Student: The target is a clan AA aspartic protease from Armatimonas sp., possibly just one domain of it: MRISGSVSALSAEVTLSLVLSAGNRRDVAFVVDTGFLGALALPEADLERLGWRVFGQTEATLADGSSCTTLVYEARVAWGEGVLRVAALAMGDRPLLGTALLEECHLGIDFTEGGTVQITPLTR

The starting binder is a nanobody, numbered sequentially rather than by an antibody scheme: QVQLQESGGGLVQPGGSLTLSCAASGYTIKYDAMGWFRQAPGKENEGVAAISRSGSSTTYADSVKGRFTISRDNAKDTVYLRMNSLKPEDTAIYYCASNALLYGSSFLAEYWGQGTQVTVSS

Predicted structure:
């Protein structure tokens, strides 16, 4: 399994293949955010268009330090030869990939314009 | 075909302890988040605990926090639920689940086993 992307304007982005509720797939670019401990965060409007269902809510801390209640969606991501079921938080203004998805992975980033971003499993 | 087999249930007095085991066959669990849910007679299913694929993150229902501990051994394809300080309201059939997600009291899973009965009676 390898997830790939590139650096643009010092932002490390990768493309994930999202599995929609109808079963079809859509490629979406995510900013890799090692400070975000969840799996995914997407703007709520994006989540509504993906057709995933809401199954909960949680408290989230916004960039200005305030907190809000945000919806939690059941996300599905193509991951290797399977499909992962993960939580996606309805927050922020762009899609984020957090460390919960990077569990047992190597993240490689060449921080130059057009540099490589790669996520690969740690093999033992 | 994914198969999950729970074991370790039984009859126990209030305040007692049990450890449930869930053995997987037909696949390796190391790529999946795993969990436990339970169903008491006449009640809807209740999520109990979930554990991330590496075991580094765990989530518990409020009703069991501090009393139950979920763990996993990926080398043995086994998930555990250690239950301490058992109460009569913990009486239920306990199911192991694969590809599980627990958020608050909401629980989702793709596959689950036959279940194991836990009875806590005074």
């Amino acid at each position: 399994m390898r997830i790939s992307g590139s650096v643009s304007a010092l932002s490390a982005e990768v493309t994930l293949s999202l599995v929609l509720s109808a079963g079809n797939r859509r490629d979406v670019a995510f900013v890799v955010d090692t400070g975000f401990l969840g799996a995914l965060a997407l703007p709520e409007a994006d989540l509504e268009r993906l057709g995933w269902r809401v199954f909960g809510q949680t408290e989230a801390t916004l960039a200005d330090g305030s907190s809000c209640t945000t919806l939690v969606y059941e996300a599905r991501v193509a991951w290797g030869e399977g499909v992962l079921r993960v939580a996606a938080l309805a927050m922020g203004d762009r899609p984020l990939l957090g460390t919960a998805l990077l569990e047992e992975c190597h993240l490689g980033i060449d921080f130059t314009e057009g540099g490589t971003v790669q996520i690969t499993p740690l093999t033992r | 075909q994914v198969q999950l087999q729970e074991s370790g249930g039984g009859l126990v007095q209030p305040g007692g302890s049990l450890t449930l085991s869930c053995a997987a066959s037909g696949y390796t669990i190391k790529y999946d988040a795993m969990g436990w849910f339970r169903q008491a007679p006449g009640k809807e299913n209740e999520g109990v605990a979930a554990i991330s694929r590496s075991g580094s993150s765990t989530t518990y229902a409020d009703s069991v926090k501090g009393r139950f501990t979920i763990s996993r051994d990926n080398a043995k394809d086994t998930v555990y639920l250690r239950m301490n300080s058992l109460k009569p309201e913990d009486t239920a059939i306990y199911y192991c689940a694969s590809n599980a997600l627990l958020y608050g009291s909401s629980f989702l899973a793709e596959y689950w086993g036959q279940g194991t009965q836990v009875t806590v009676s005074s």

Where do they meet?

Tutor: Mostly on target strands carrying Phe55, Val72, Glu74 and Leu84 through Ala87, and on loops carrying Arg53 and Glu103. The binder's CDR3 lies against the strands, while CDR2 serines hydrogen-bond to Glu103. Nothing here is measured: every structure and outcome is a computed prediction.

Student: If the binder acquires Ser54→Gly in CDR2, plus Asn99→Asp and Leu108→Arg in CDR3, which way does predicted binding move?

Tutor: Upward, and all three carry forward. Arg108 keeps leucine's packing on target Phe55 and adds a salt bridge to Glu74, despite nearing the target's Arg53. Asp99 goes from packing on target Arg85 to a backbone hydrogen bond with it. Gly54 and its neighbors bond to target Glu103 through their backbone, perhaps helped by glycine's flexibility. No single mutation can claim the credit.

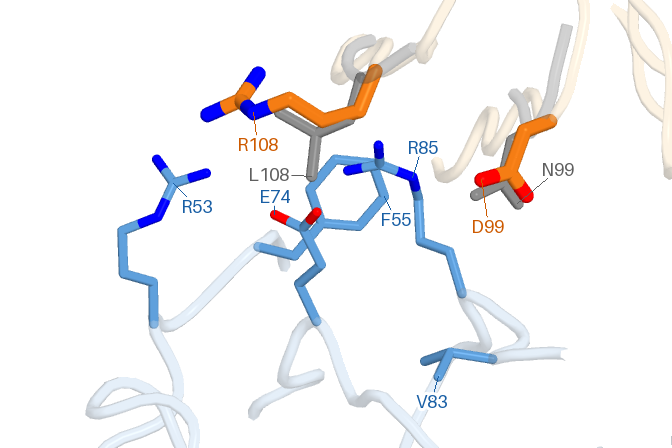
Leu108→Arg and Asn99→Asp near target Phe55, Glu74 and Arg85, with old side chains gray, new ones orange and target residues blue. Throughout, dashed lines are the polar contacts of just the one model drawn; only those that persist from model to model count as bonds in the text.

Student: Judge Gly54→Met, Gly55→Asp and Glu110→Asn. Does predicted binding drop?

Tutor: Yes, steeply, and no reliable complex emerges. Both glycines bond through their backbone to target Glu103, so side chains may crowd that turn, and aspartate could repel the glutamate. Asn110 also cannot keep the salt bridge from CDR3 to target Arg85.

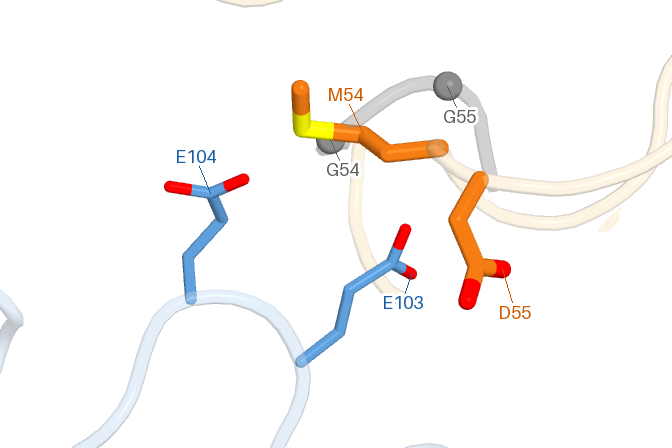
Gly54→Met and Gly55→Asp beside target Glu103 and Glu104.

Student: Is Ser56→Thr with Leu101→Tyr a predicted gain, loss or neutral?

Tutor: A large loss, with the binder's placement uncertain. Its Leu101 normally nestles against target Phe55, Arg85 and Val86, where tyrosine may be too bulky. Threonine retains the hydroxyl that Ser56 offers target Glu103 and looks milder, though the two are not separated.

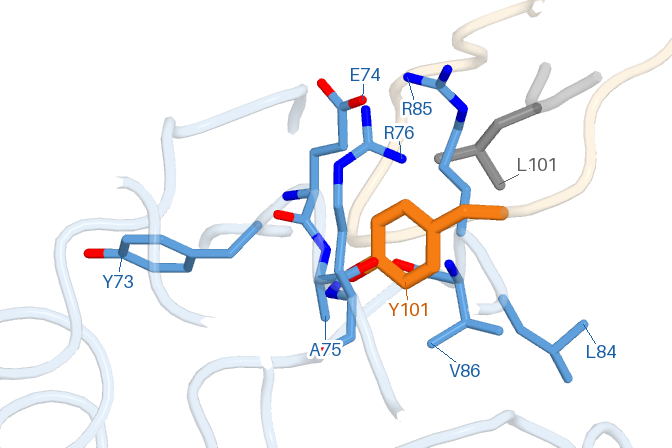
Leu101→Tyr, overlaid on the earlier pose, near target Glu74, Arg85 and Val86.

Student: Suppose the best design so far takes Ser56→Asn and Arg108→Lys. Where is binding expected to go?

Tutor: Probably nowhere, so neither is kept. Lysine preserves the packing on target Phe55 and the salt bridge to Glu74. Asparagine retains serine's bonds to target Glu103 and reaches Glu104, while the binder's Arg53 loses its bonds to Glu103. These shifts may cancel out.

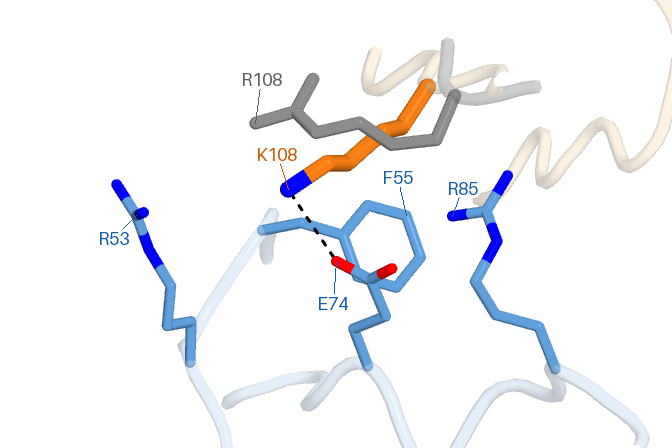
Arg108→Lys among target Arg53, Phe55, Glu74 and Arg85.

Student: Does modelled binding fall with the binder's Arg53→Asn, Leu101→Tyr and Arg108→Asn?

Tutor: Yes, sharply, leaving no trustworthy pose. The binder's Arg53 hydrogen-bonds to the backbone of target Leu101 and Glu103, which asparagine may be too short to reach. Asn108 lacks the charge to pair with target Glu74. Tyr101 features in a second large loss, making it suspect without isolating it.

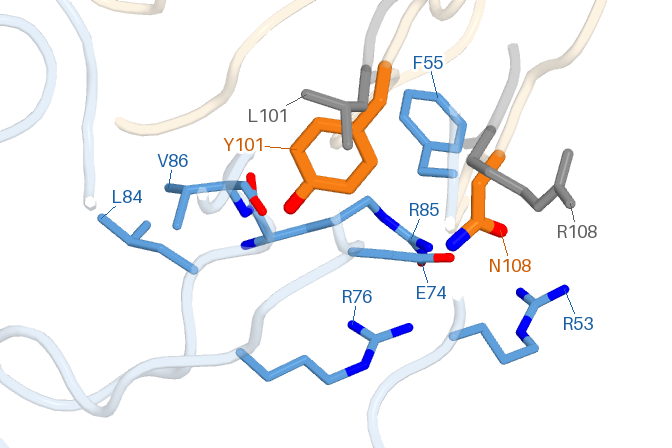
Leu101→Tyr and Arg108→Asn, overlaid on the earlier pose, near target Phe55, Glu74 and Arg85.

Student: How would you label the prediction for Tyr31→Ser in CDR1 with Arg108→Tyr?

Tutor: A loss. Position 31 only grazes target Leu84 with either residue. Tyr108 packs against and hydrogen-bonds to target Glu74 and Arg85, but gives up the salt bridge and the Phe55 contact, plausibly a poor trade.

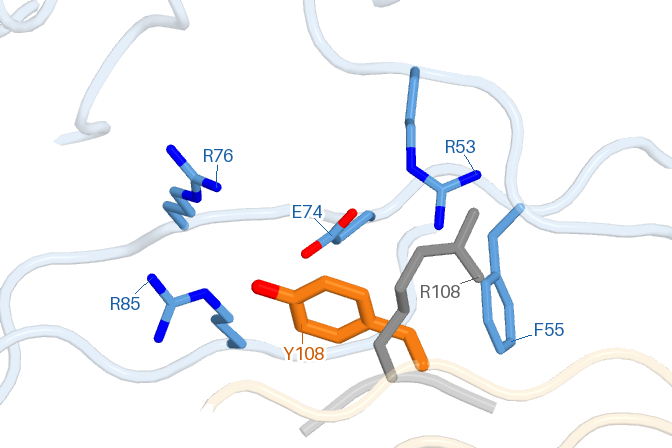
Arg108→Tyr near target Phe55, Glu74 and Arg85.

Student: With Arg53→His, Asp99→Asn and Arg108→Leu in the binder, which way does the prediction go?

Tutor: Downward, and the docking becomes uncertain. Two mutations restore starting residues, giving up the charge that pairs with target Glu74 and perhaps the backbone bond to Arg85. Histidine also probably falls short of the target backbone that arginine reaches.

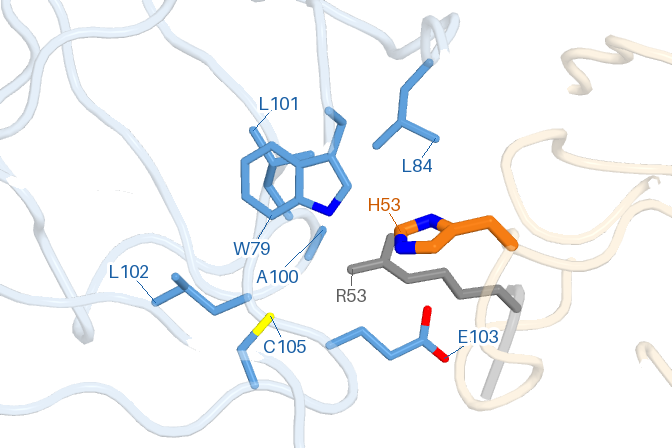
The binder's Arg53→His near target Leu84, Leu101 and Glu103.

Student: Judge Tyr103→His alone, in CDR3. Is binding predicted to drop?

Tutor: Yes, heavily, and this time one mutation is responsible. Tyr103 lies against target Phe55, Thr58, Val72 and Ala87. With histidine there is no dependable pose, presumably because a smaller, more polar ring covers that largely hydrophobic patch poorly.

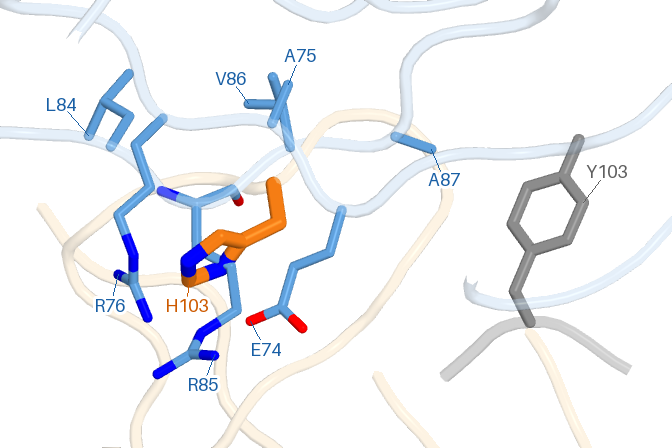
Tyr103→His, overlaid on the earlier pose, with target Glu74, Val86 and Ala87.

Student: Gain, loss or neutral for the binder's Arg53→Asp with Asp99→Asn?

Tutor: A large predicted loss, without a credible complex. Aspartate replaces a long hydrogen-bond donor with a short acid near target Glu103, which may repel it. Asn99 could also cost the backbone bond to target Arg85.

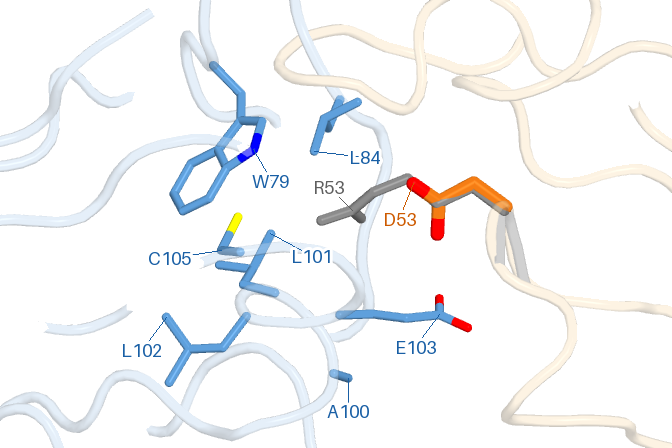
The binder's Arg53→Asp, overlaid on the earlier pose, near target Leu101 and Glu103.

Student: Where would Gly54→Asp, Ser106→Thr and Glu110→Trp send predicted binding?

Tutor: Far downward, with no settled placement. Asp54 would set an acid beside target Glu103, and Trp110 cannot form a salt bridge with Arg85. Threonine's extra methyl might disturb the bond from CDR3's Ser106 to the backbone of target Phe55. Any of these could contribute.

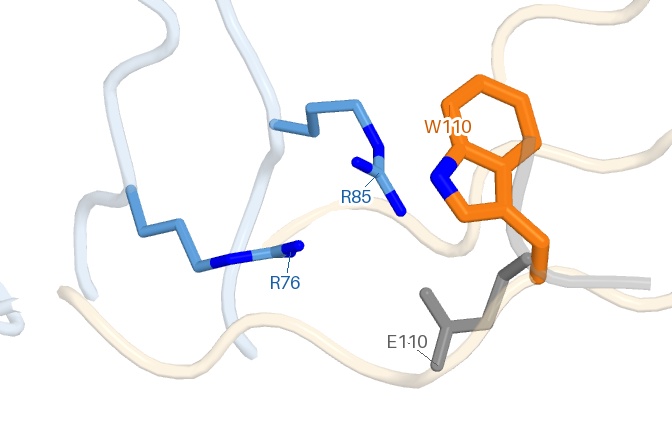
Glu110→Trp, overlaid on the earlier pose, near target Arg76 and Arg85.

Student: Judge Ser106→Arg by itself. Does computed binding drop?

Tutor: No, it climbs, and this becomes the best design so far. Arginine still packs on target Phe55 but hydrogen-bonds to the backbone of Gln57 instead, a reach its length probably allows. Elsewhere, the binder's Tyr31 settles against target Trp79 and Glu81, while its Arg53 loses a bond to Glu103. Part of the benefit may therefore be indirect.

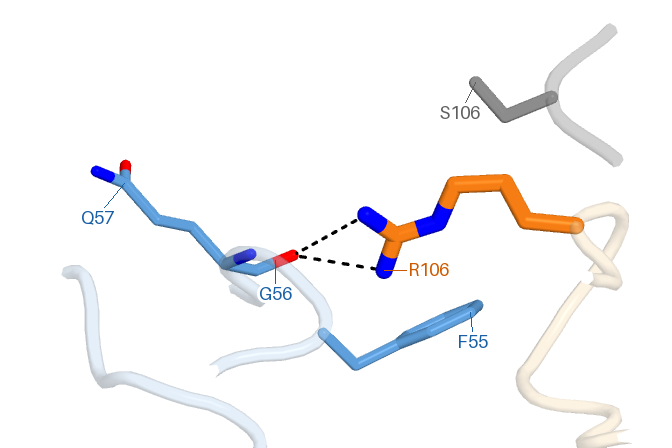
Ser106→Arg, with the old binder overlaid on the new pose, beside target Phe55, Gly56 and Gln57.

Student: What label does the prediction give the binder's Tyr31→Ile, Arg53→Trp and Ser56→Asn?

Tutor: A large loss, and the pose is unresolved. Isoleucine cannot reproduce Tyr31's hydrogen bond to the backbone of target Glu81. Tryptophan may fit badly where arginine lies on target Leu84 and bonds to Leu101. Asn56 appeared in a neutral variant, so it is less suspect.

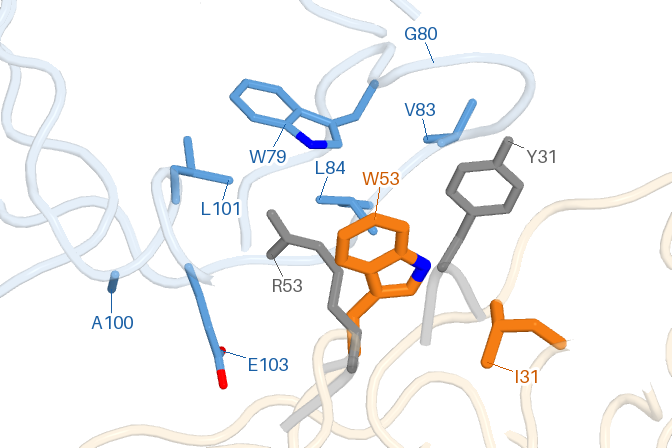
The binder's Tyr31→Ile and Arg53→Trp near target Trp79, Leu84 and Leu101.

Student: If the best design so far acquires Tyr31→Leu and Ser57→Tyr, how is binding expected to move?

Tutor: Downward. Leucine keeps contact with target Gly82 and Leu84 but loses Trp79 and Glu81, hydrogen bond included, and the binder's Arg106 slips off target Phe55. Position 57 in CDR2 hardly meets target Glu103 either way, so position 31 is the likelier cause.

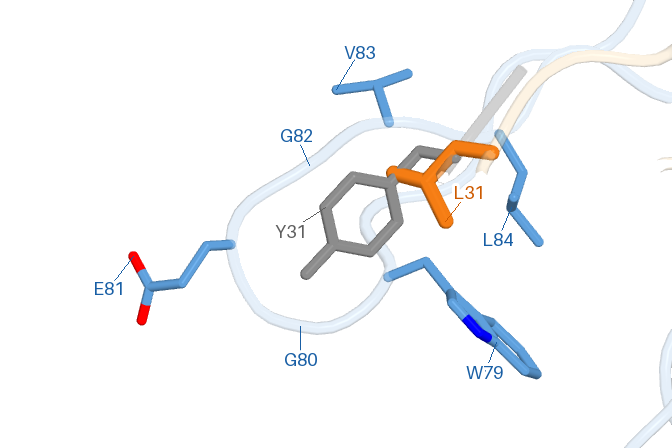
Tyr31→Leu against target Trp79, Glu81, Gly82 and Leu84.

Student: Does predicted binding fall with the binder's Ser56→Val and Ala100→Val?

Tutor: No, it rises, and both carry forward. Val56 gives up serine's side-chain bond to target Glu103, keeps the backbone bond, and packs on both Glu103 and Glu104, presumably along their carbon stems. Position 100 in CDR3 only brushes target Arg85 before and after. The binder's Arg108 also loses a like-charge encounter with Arg85, so the credit is hard to divide.

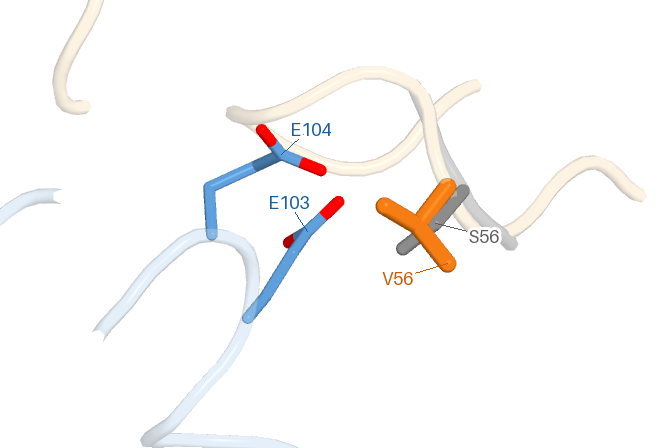
Ser56→Val beside target Glu103 and Glu104.

Student: Label Tyr31→Arg with Asp99→Tyr: gain, loss or neutral?

Tutor: A large predicted loss, and the binder shifts. Arg31 merely skims target Glu81 and Leu84, abandoning tyrosine's broad contact. By now Asp99 has a salt bridge to target Arg76 besides its backbone bond to Arg85, whereas Tyr99 only rests on Arg85. The binder's Tyr103, Arg108 and Glu110 lose polar contacts too, suggesting that the disturbance spreads.

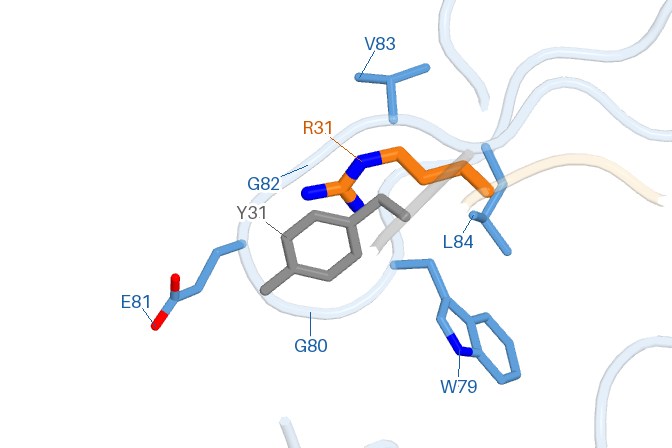
Tyr31→Arg near target Trp79, Glu81 and Leu84.

Student: And which way does Val56→Ile move predicted binding?

Tutor: It stays about flat, so valine remains. Isoleucine makes the same backbone bond to target Glu103 and the same packing on Glu103 and Glu104. Its extra carbon apparently adds little.

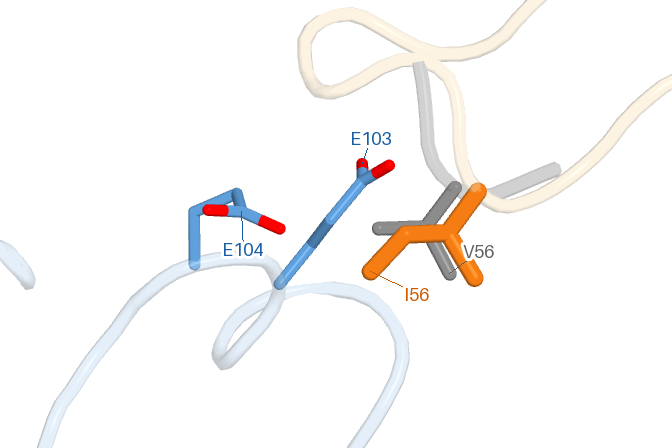
Val56→Ile beside target Glu103 and Glu104.

Student: Which design is best overall?

Tutor: The one with Ser54→Gly, Ser56→Val, Asn99→Asp, Ala100→Val, Ser106→Arg and Leu108→Arg. It is predicted to bind far better than the start, with a confidently modelled interface.

Its sequence is: QVQLQESGGGLVQPGGSLTLSCAASGYTIKYDAMGWFRQAPGKENEGVAAISRGGVSTTYADSVKGRFTISRDNAKDTVYLRMNSLKPEDTAIYYCASDVLLYGSRFRAEYWGQGTQVTVSS

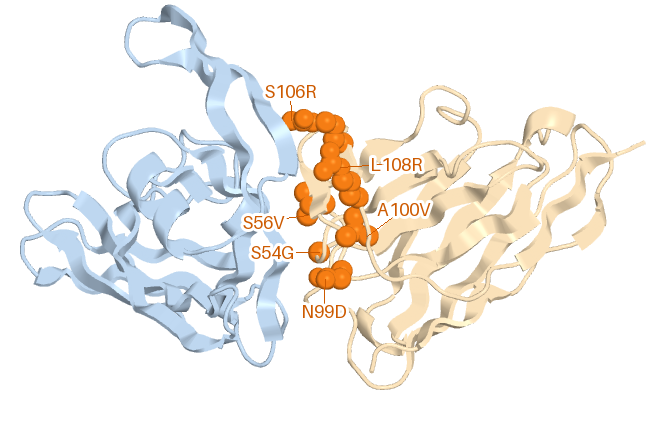
The whole final complex, with the target pale blue, the binder pale orange and side chains that differ from the start as orange spheres.

Student: So what does this target want from a binder?

Tutor: In CDR3, the predictions favor Leu101 and the large ring of Tyr103 on the hydrophobic surface around target Phe55 and Ala87. They favor long basic residues at 106 and 108: both arginines end up packing on Phe55 and bonding to target backbone, although Arg108's earlier salt bridge is gone. The acids Asp99 and Glu110 answer target Arg76, Arg85 and Arg53.

In CDR2, they favor Ser52 and glycines at 54 and 55 bonding to target Glu103, valine or isoleucine at 56, and Arg53 reaching the backbone of target Leu101. In CDR1, they favor Tyr31 spanning target Trp79 to Leu84.

The clearest thing to avoid is histidine at binder position 103. On evidence from combined mutations only, the predictions also disfavor acids in CDR2 near target Glu103, tyrosine at binder position 101, and replacing the binder's Tyr31, Arg53, Asp99 or Glu110.